# Fitting a nanobody to the ribonuclease P protein component

This site on the ribonuclease P protein component from Actinomycetes poses a mixed chemical problem. Arginines and glutamates lie among nonpolar side chains, on a surface built from helices, strands and loops. A binder has to cover the nonpolar groups without stripping water from charges for which it offers no partner.

Every structure and outcome here comes from computation, with no laboratory measurement behind it.

Target sequence: MLPTRHRMRTSAHFSTTVRSGARGGRRNVVVSVRLSTGAPSRVGFVVSKAVGNAVTRNKVKRRLRELSAETVRERPEGMDLVVRALPPAATAPWDELARDYRSAVATAVRRCA

Starting nanobody sequence: EVQLVESGGGVVQPGGSLRLSCAASGFNVDIEIMYWYRQAAGIERELIARIKGSGSTEYVDSVKGRFTISRDNSENTMYLQMNSLRAEDTGLYYCAALGIELEILSVKTYWGQGTLVTVSS

In silico complex, binder last:
Amino acid sequence: MLPTRHRMRTSAHFSTTVRSGARGGRRNVVVSVRLSTGAPSRVGFVVSKAVGNAVTRNKVKRRLRELSAETVRERPEGMDLVVRALPPAATAPWDELARDYRSAVATAVRRCA
Amino acid sequence: EVQLVESGGGVVQPGGSLRLSCAASGFNVDIEIMYWYRQAAGIERELIARIKGSGSTEYVDSVKGRFTISRDNSENTMYLQMNSLRAEDTGLYYCAALGIELEILSVKTYWGQGTLVTVSS
Repeated sequence: MLPTRHRMRTSAHFSTTVRSGARGGRRNVVVSVRLSTGAPSRVGFVVSKAVGNAVTRNKVKRRLRELSAETVRERPEGMDLVVRALPPAATAPWDELARDYRSAVATAVRRCA
Repeated sequence: EVQLVESGGGVVQPGGSLRLSCAASGFNVDIEIMYWYRQAAGIERELIARIKGSGSTEYVDSVKGRFTISRDNSENTMYLQMNSLRAEDTGLYYCAALGIELEILSVKTYWGQGTLVTVSS
């Protein structure tokens, strides 16, 4: 469960994270990471209609929300994260999605360093 | 598992200097960024400086020009040179690190136990 205080709310926040952040990509996801100071970590999700119908998009978003909850538990401050689902995520097994998510985040973090 | 051990804290008069060290030990983790935080009594801890593996540094305004962060990547050791110390710098100074656990590529923050700095006349 991703707590409300860790949810990204505004389009400006999404835009800043994507434009100013570092990116990591895999088959199922693209992740943008921006490191900040002192503020709660925030996560935003982008799941477009290219991924599927509303049921499919909500399922994908729920899975990504569960994965990102682990990330913010381990780093509760100073990380802004935008997670974009790619079309293959619609049918990806959990283990594949989790592996891609973690690998994309690690790549983005390394590029911030 | 990664351990962060701070040292160098102590009692110093206003205008004095201290040098803090943070030694990181462990394996199967890539340490990407290291930080100094401080916490005064009754206040939430605050980030004061960070240094990336590239050597790039960043400071909060209240310490800029007085504190210098540096890092020896070959020994995974970070330093904080604190000059022109003021009473308001009194607090518990924490080392922290953002690392990646290599087995599952999990991003994690590691914390030290803190070292006390007291600036008093």

Numbering runs sequentially along each chain and follows no antibody scheme. Residues belong to the binder unless labelled as the target's, and CDR1 to CDR3 are its variable loops. Each step is compared with the parent, the best design up to that point.

## Step 1: Y35R

In the prediction, Y35R renders the binder far less sticky toward the target. In the parent, Y35 of CDR1 lies against target R75 and hydrogen-bonds to it. The variant has no reliable placement, but replacing an aromatic partner of arginine with another positive charge plausibly introduces repulsion. The parent stays.

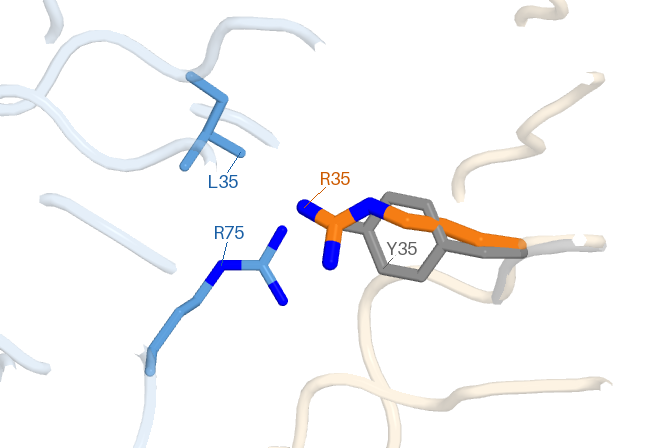
Y35R laid onto the parent's pose near target L35 and R75, with the old side chain gray, the new one orange and target residues blue. Here and below, any dashes link polar atoms that lie close in one sampled model; the text goes by what most predictions agree on, which may be fewer bonds.

## Step 2: I100E

The predicted consequence of I100E is greatly weakened binding. I100 in CDR3 rests on target A106 and R110, whereas the variant finds no dependable pose. Glutamate could in principle pair with that arginine, but the cost of burying a carboxylate probably dominates. Isoleucine is kept.

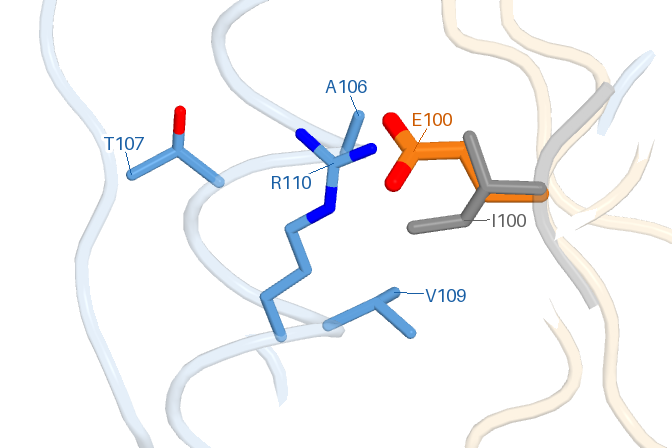
I100E laid onto the parent's pose, with target A106, T107, V109 and R110.

## Step 3: K108N

With K108N, the nanobody is expected to bind far more loosely. K108 in CDR3 lies against target E74, and the variant cannot be placed with confidence. Asparagine is shorter and neutral, so it likely sacrifices both reach and attraction to the glutamate. Lysine stays.

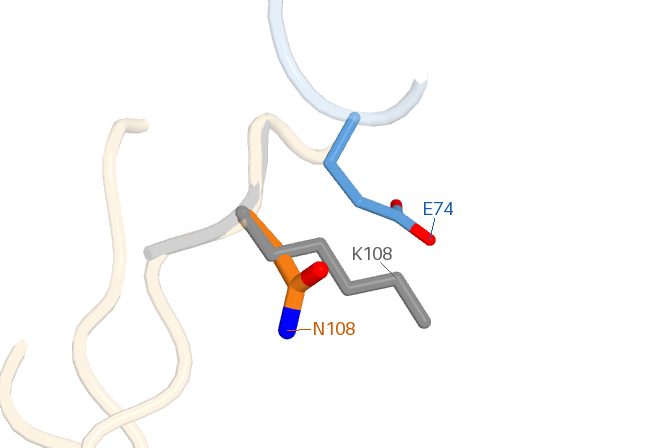
K108N laid onto the parent's pose, with target E74.

## Step 4: I100V

Given I100V, predicted binding drops. Valine is nonpolar but one carbon smaller, and may cover target A106 and R110 less completely, although its pose is uncertain. The penalty is milder than for glutamate, suggesting that both size and hydrophobicity matter. I100 remains.

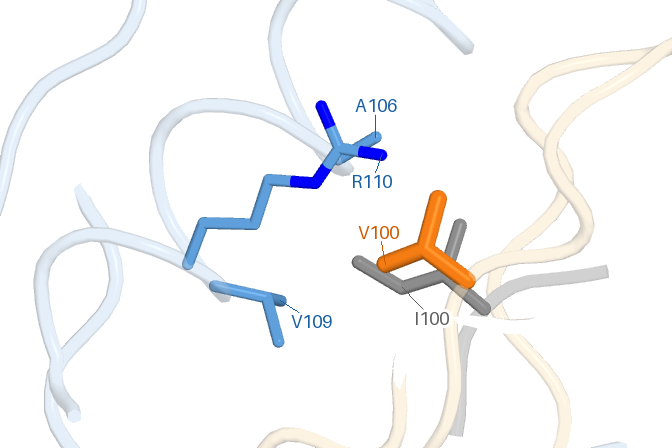
I100V beside target A106, V109 and R110.

## Step 5: Y35F

As modelled, Y35F makes the binder less sticky. Phenylalanine retains the ring but lacks the hydroxyl available to hydrogen-bond with target R75, and no trustworthy pose emerges. Read alongside Y35R, this suggests that ring and hydroxyl both contribute. Tyrosine is retained.

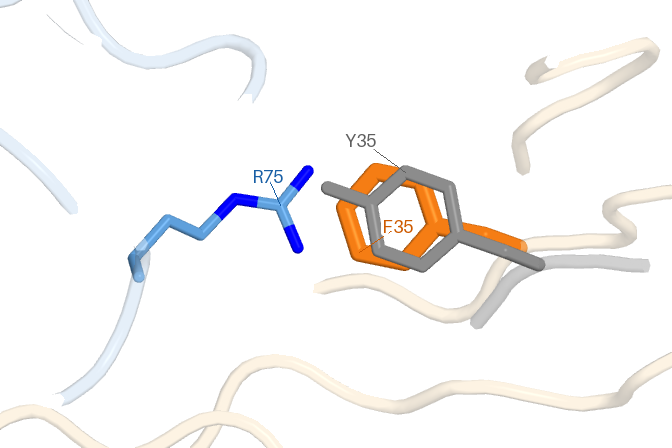
Y35F beside target R75.

## Step 6: L102Y

The computed consequence of L102Y is much weaker binding. L102 in CDR3 only grazes target R110, and the variant's placement is unresolved, so the contacts do not explain so large a loss. A bulky ring might disturb the loop. The parent stands.

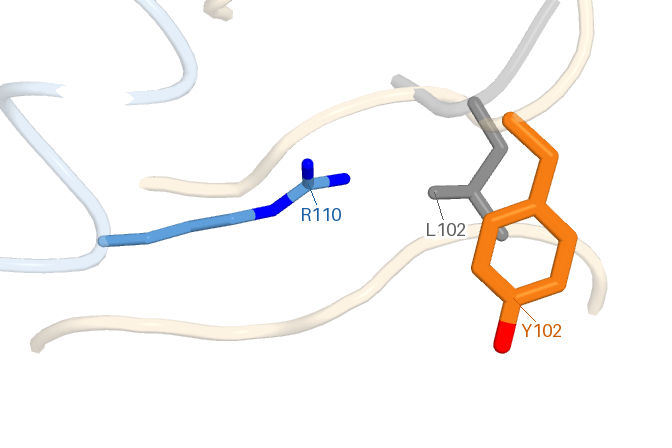
L102Y near target R110.

## Step 7: S106R

With S106R, the nanobody is predicted to bind far more tightly. S106 in CDR3 has no consistent target contact, while arginine lies against target E74 and forms a salt bridge with it. L98 also gains packing against target M79, and L105 against target R102. A long cation reaching an acidic patch may help seat the whole loop. This variant becomes the parent.

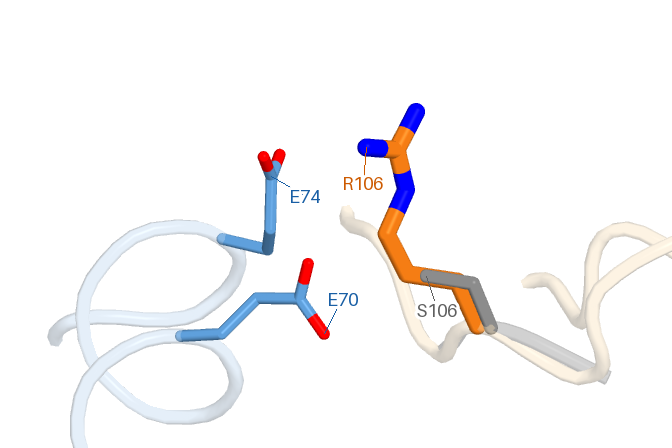
S106R with target E70 and E74.

## Step 8: L98T

Given L98T, modelled binding drops sharply. L98 in CDR3 nestles among target L35, R75, M79 and V109, a largely nonpolar setting. The variant lacks a convincing pose, probably because the smaller, more polar threonine cannot fill that space. Leucine stays.

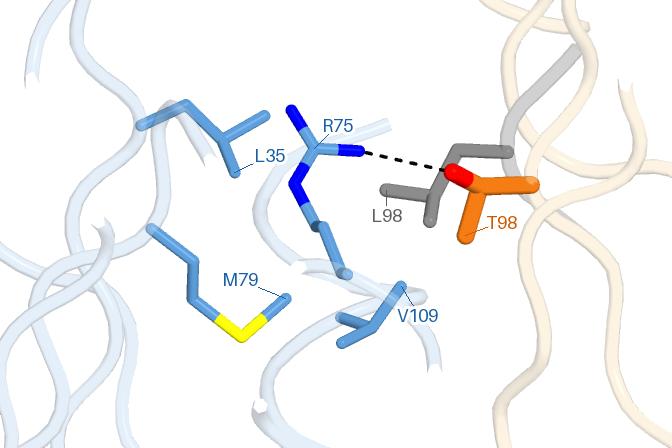
L98T among target L35, R75, M79 and V109.

## Step 9: R50Y

In the prediction, R50Y leaves the binder about as sticky as before. R50 in CDR2 skims target L35 and S36, while tyrosine rests on target T37. Framework Y37 gains a hydrogen bond to target R75, but L98 loses packing with target L35, and V107 with target V109. Gains and losses appear to cancel, and the substitution is not carried forward.

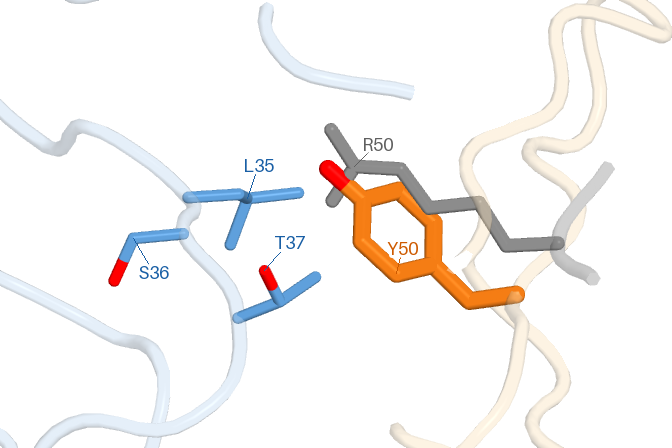
R50Y with target L35, S36 and T37.

## Step 10: T109H

The expected consequence of T109H is weakened binding. T109 in CDR3 makes a backbone-to-backbone hydrogen bond with target E74 and also hydrogen-bonds to target R75. Histidine merely brushes both, and R106 loses its salt bridge to target E74. The larger ring seems to displace this stretch of the loop. Threonine is kept.

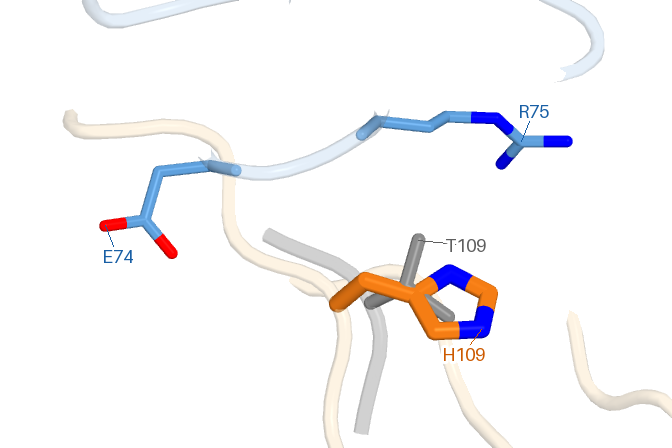
T109H beside target E74 and R75.

## Step 11: G53R

With G53R, the nanobody is computed to bind more tightly. This CDR2 position makes only glancing contact with target A113 before and after, but neighbouring S54 gains a backbone-to-backbone hydrogen bond with that residue. The benefit may be indirect, with arginine favoring a useful loop shape. G53R joins the parent.

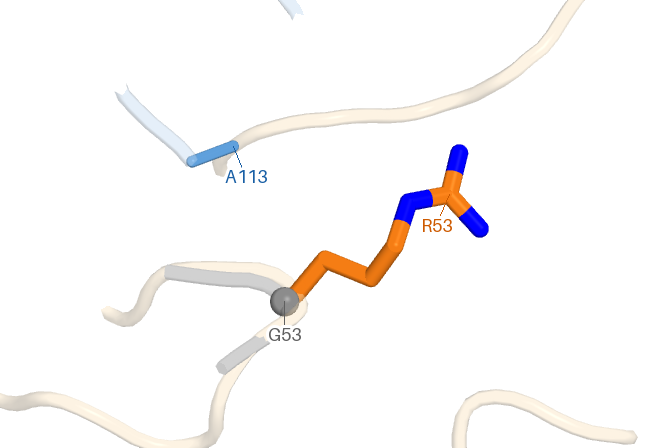
G53R near target A113.

## Step 12: I33T/S54K/L98E/T109Q

Given I33T/S54K/L98E/T109Q, predicted binding falls steeply. In the parent, I33 of CDR1 grazes target L35 and A113, S54 bonds to target A113, L98 rests on target L35 and R75, and T109 bonds to target E74 and R75. The variant cannot be placed reliably. Steps 8 and 10 cast suspicion on positions 98 and 109, but no single substitution can be blamed. None is kept.

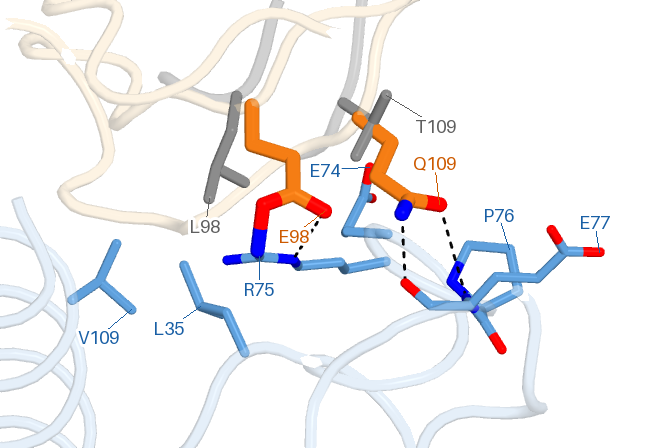
L98E and T109Q with target L35, E74, R75, P76, E77 and V109.

## Step 13: R53W

As modelled, R53W renders the binder far less sticky. Both side chains make only marginal contact with target A113, so the contacts leave the loss unexplained. The gain in step 11 evidently takes more than replacing glycine with something large. Arginine stays.

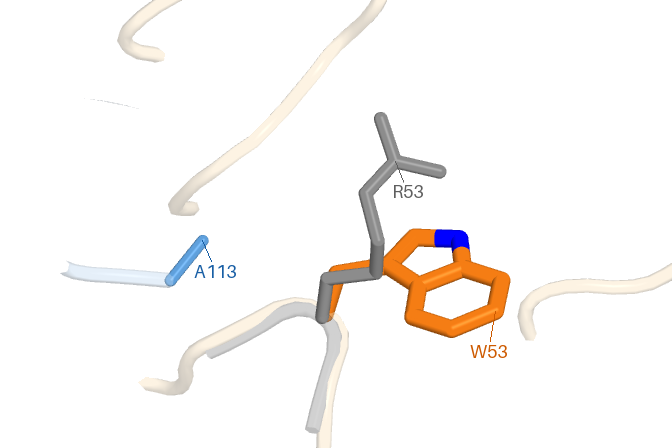
R53W near target A113.

## Step 14: I33V/E58Y/L102Q/L105D

The predicted consequence of I33V/E58Y/L102Q/L105D is strengthened binding. D105 in CDR3 keeps leucine's contacts with target R102, S103 and A106 and adds a salt bridge to target R110. Y58 in CDR2 lies on target T37, where glutamate had no steady partner. V33 still grazes target L35 and A113, while Q102 gives up a faint contact with target R110.

Elsewhere, E32 gains packing with target V109, and Y35 and Y37 engage target R75. L98, R106 and V107 lose packing with target L35, E74 and V109, respectively. An acid beside the target's arginines and a ring over its threonine both make chemical sense, but neither is tested alone. All four substitutions enter the parent.

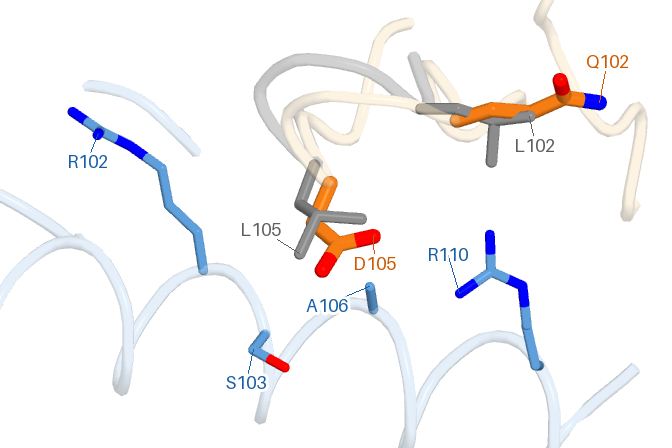
L105D and L102Q with target R102, S103, A106 and R110.

## Step 15: I100F

With I100F, the nanobody is expected to bind far more loosely. I100 now fits against target A106, V109 and R110, and the phenylalanine variant has no settled pose. Since charged, smaller and larger replacements all lose, this spot appears closely matched to isoleucine, which stays.

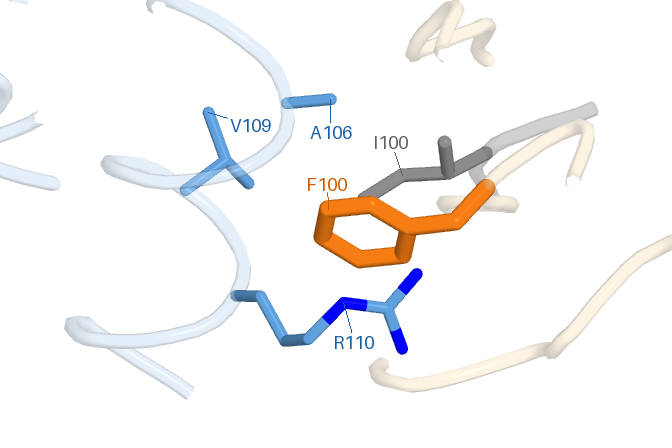
I100F beside target A106, V109 and R110.

## Step 16: E32D/V33L/S54I/I104V

Given E32D/V33L/S54I/I104V, computed binding drops sharply. E32 in CDR1 lies against target V109, R110 and A113 and salt-bridges the arginine, while the shorter aspartate retains only the alanine contact. L33 presses more closely on target L35 and A113. I54 rests on target A113 without serine's backbone bond, and position 104 in CDR3 still skims target R102. R53 also loses a hydrogen bond that the current parent makes to the backbone of target R110. Lost reach at position 32 is a plausible cause, though not an isolated one. The parent stands.

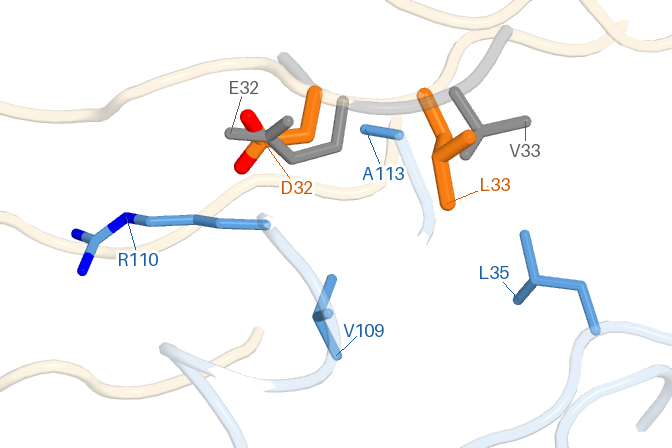
E32D and V33L with target L35, V109, R110 and A113.

## Step 17: V33G

In the prediction, V33G makes the binder less sticky. Valine's light touch on target L35 and A113 disappears, as do Y35's packing and Y37's hydrogen bond with target R75, and R53's bond to target R110. New packing of L98 with target L35 and V109, and of R106 with target E74, does not compensate. Valine may support the surrounding loops, and it is retained.

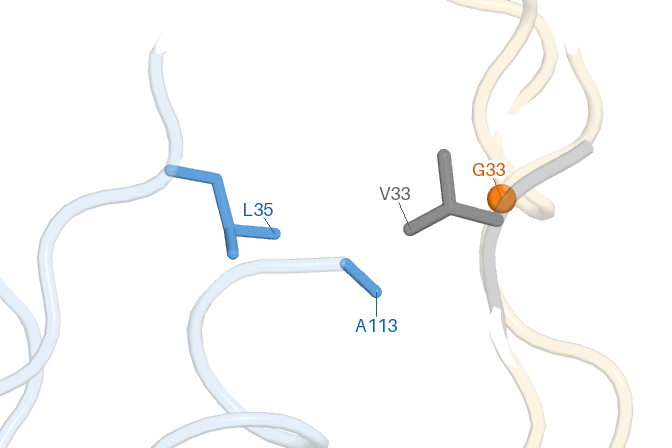
V33G near target L35 and A113.

## Step 18: D30R

The modelled consequence of D30R is roughly preserved binding. D30 in CDR1 forms a salt bridge with target R110, whereas arginine puts a like charge nearby, and R53 loses its bond to that residue's backbone. The contacts do not explain this tolerance, although water may screen the charges. The parent keeps D30.

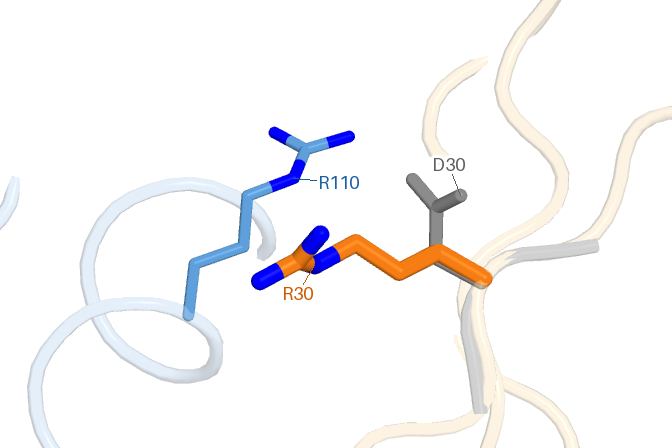
D30R beside target R110.

## Step 19: I104T

With I104T, the nanobody is predicted to bind more tightly. Either side chain scarcely meets target R102, and the gains lie further along CDR3. R106 settles against target R102, K108 forms a salt bridge with target E74, and the T109 backbone gains a hydrogen bond to that glutamate. A small polar residue may let the loop sit more favorably. The substitution is kept.

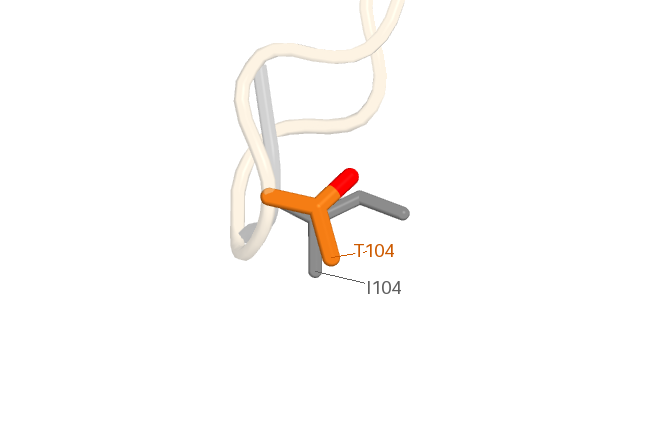
I104T, with no target residue close enough to be drawn.

## The final design

The step 19 variant is the best overall, with far better predicted binding than the start and a confidently modelled interface. It carries I33V/G53R/E58Y/L102Q/I104T/L105D/S106R.

Final sequence: EVQLVESGGGVVQPGGSLRLSCAASGFNVDIEVMYWYRQAAGIERELIARIKRSGSTYYVDSVKGRFTISRDNSENTMYLQMNSLRAEDTGLYYCAALGIEQETDRVKTYWGQGTLVTVSS

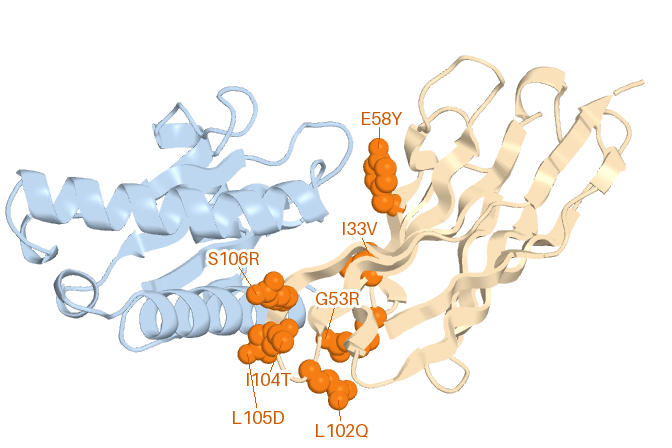
The whole final complex, with the target pale blue, the binder pale orange and side chains that differ from the start as orange spheres.

## What this target wants from a binder

The predictions favor closely fitted aliphatic side chains in CDR3: leucine at 98 against target R75 and M79, and isoleucine at 100 against target A106, V109 and R110. Tyrosine is preferred at 35, beside target R75.

Around this core, they favor complementary charge. Long cations at 106 and 108 pair with target E70 and E74, respectively, in the final model, while threonine at 109 hydrogen-bonds to target E74. E32 and D105 lie along the helix bearing target R102 and R110, and Y58 covers target T37, though these three are tested only in combinations. Positions with little side-chain contact also matter, with valine favored over glycine at 33, arginine favored at 53 and threonine at 104.

The predictions argue against polar replacements at 98 or 100, resizing isoleucine 100, removing the hydroxyl or adding positive charge at 35, a short neutral residue at 108, and aromatic bulk at 53, 102 or 109.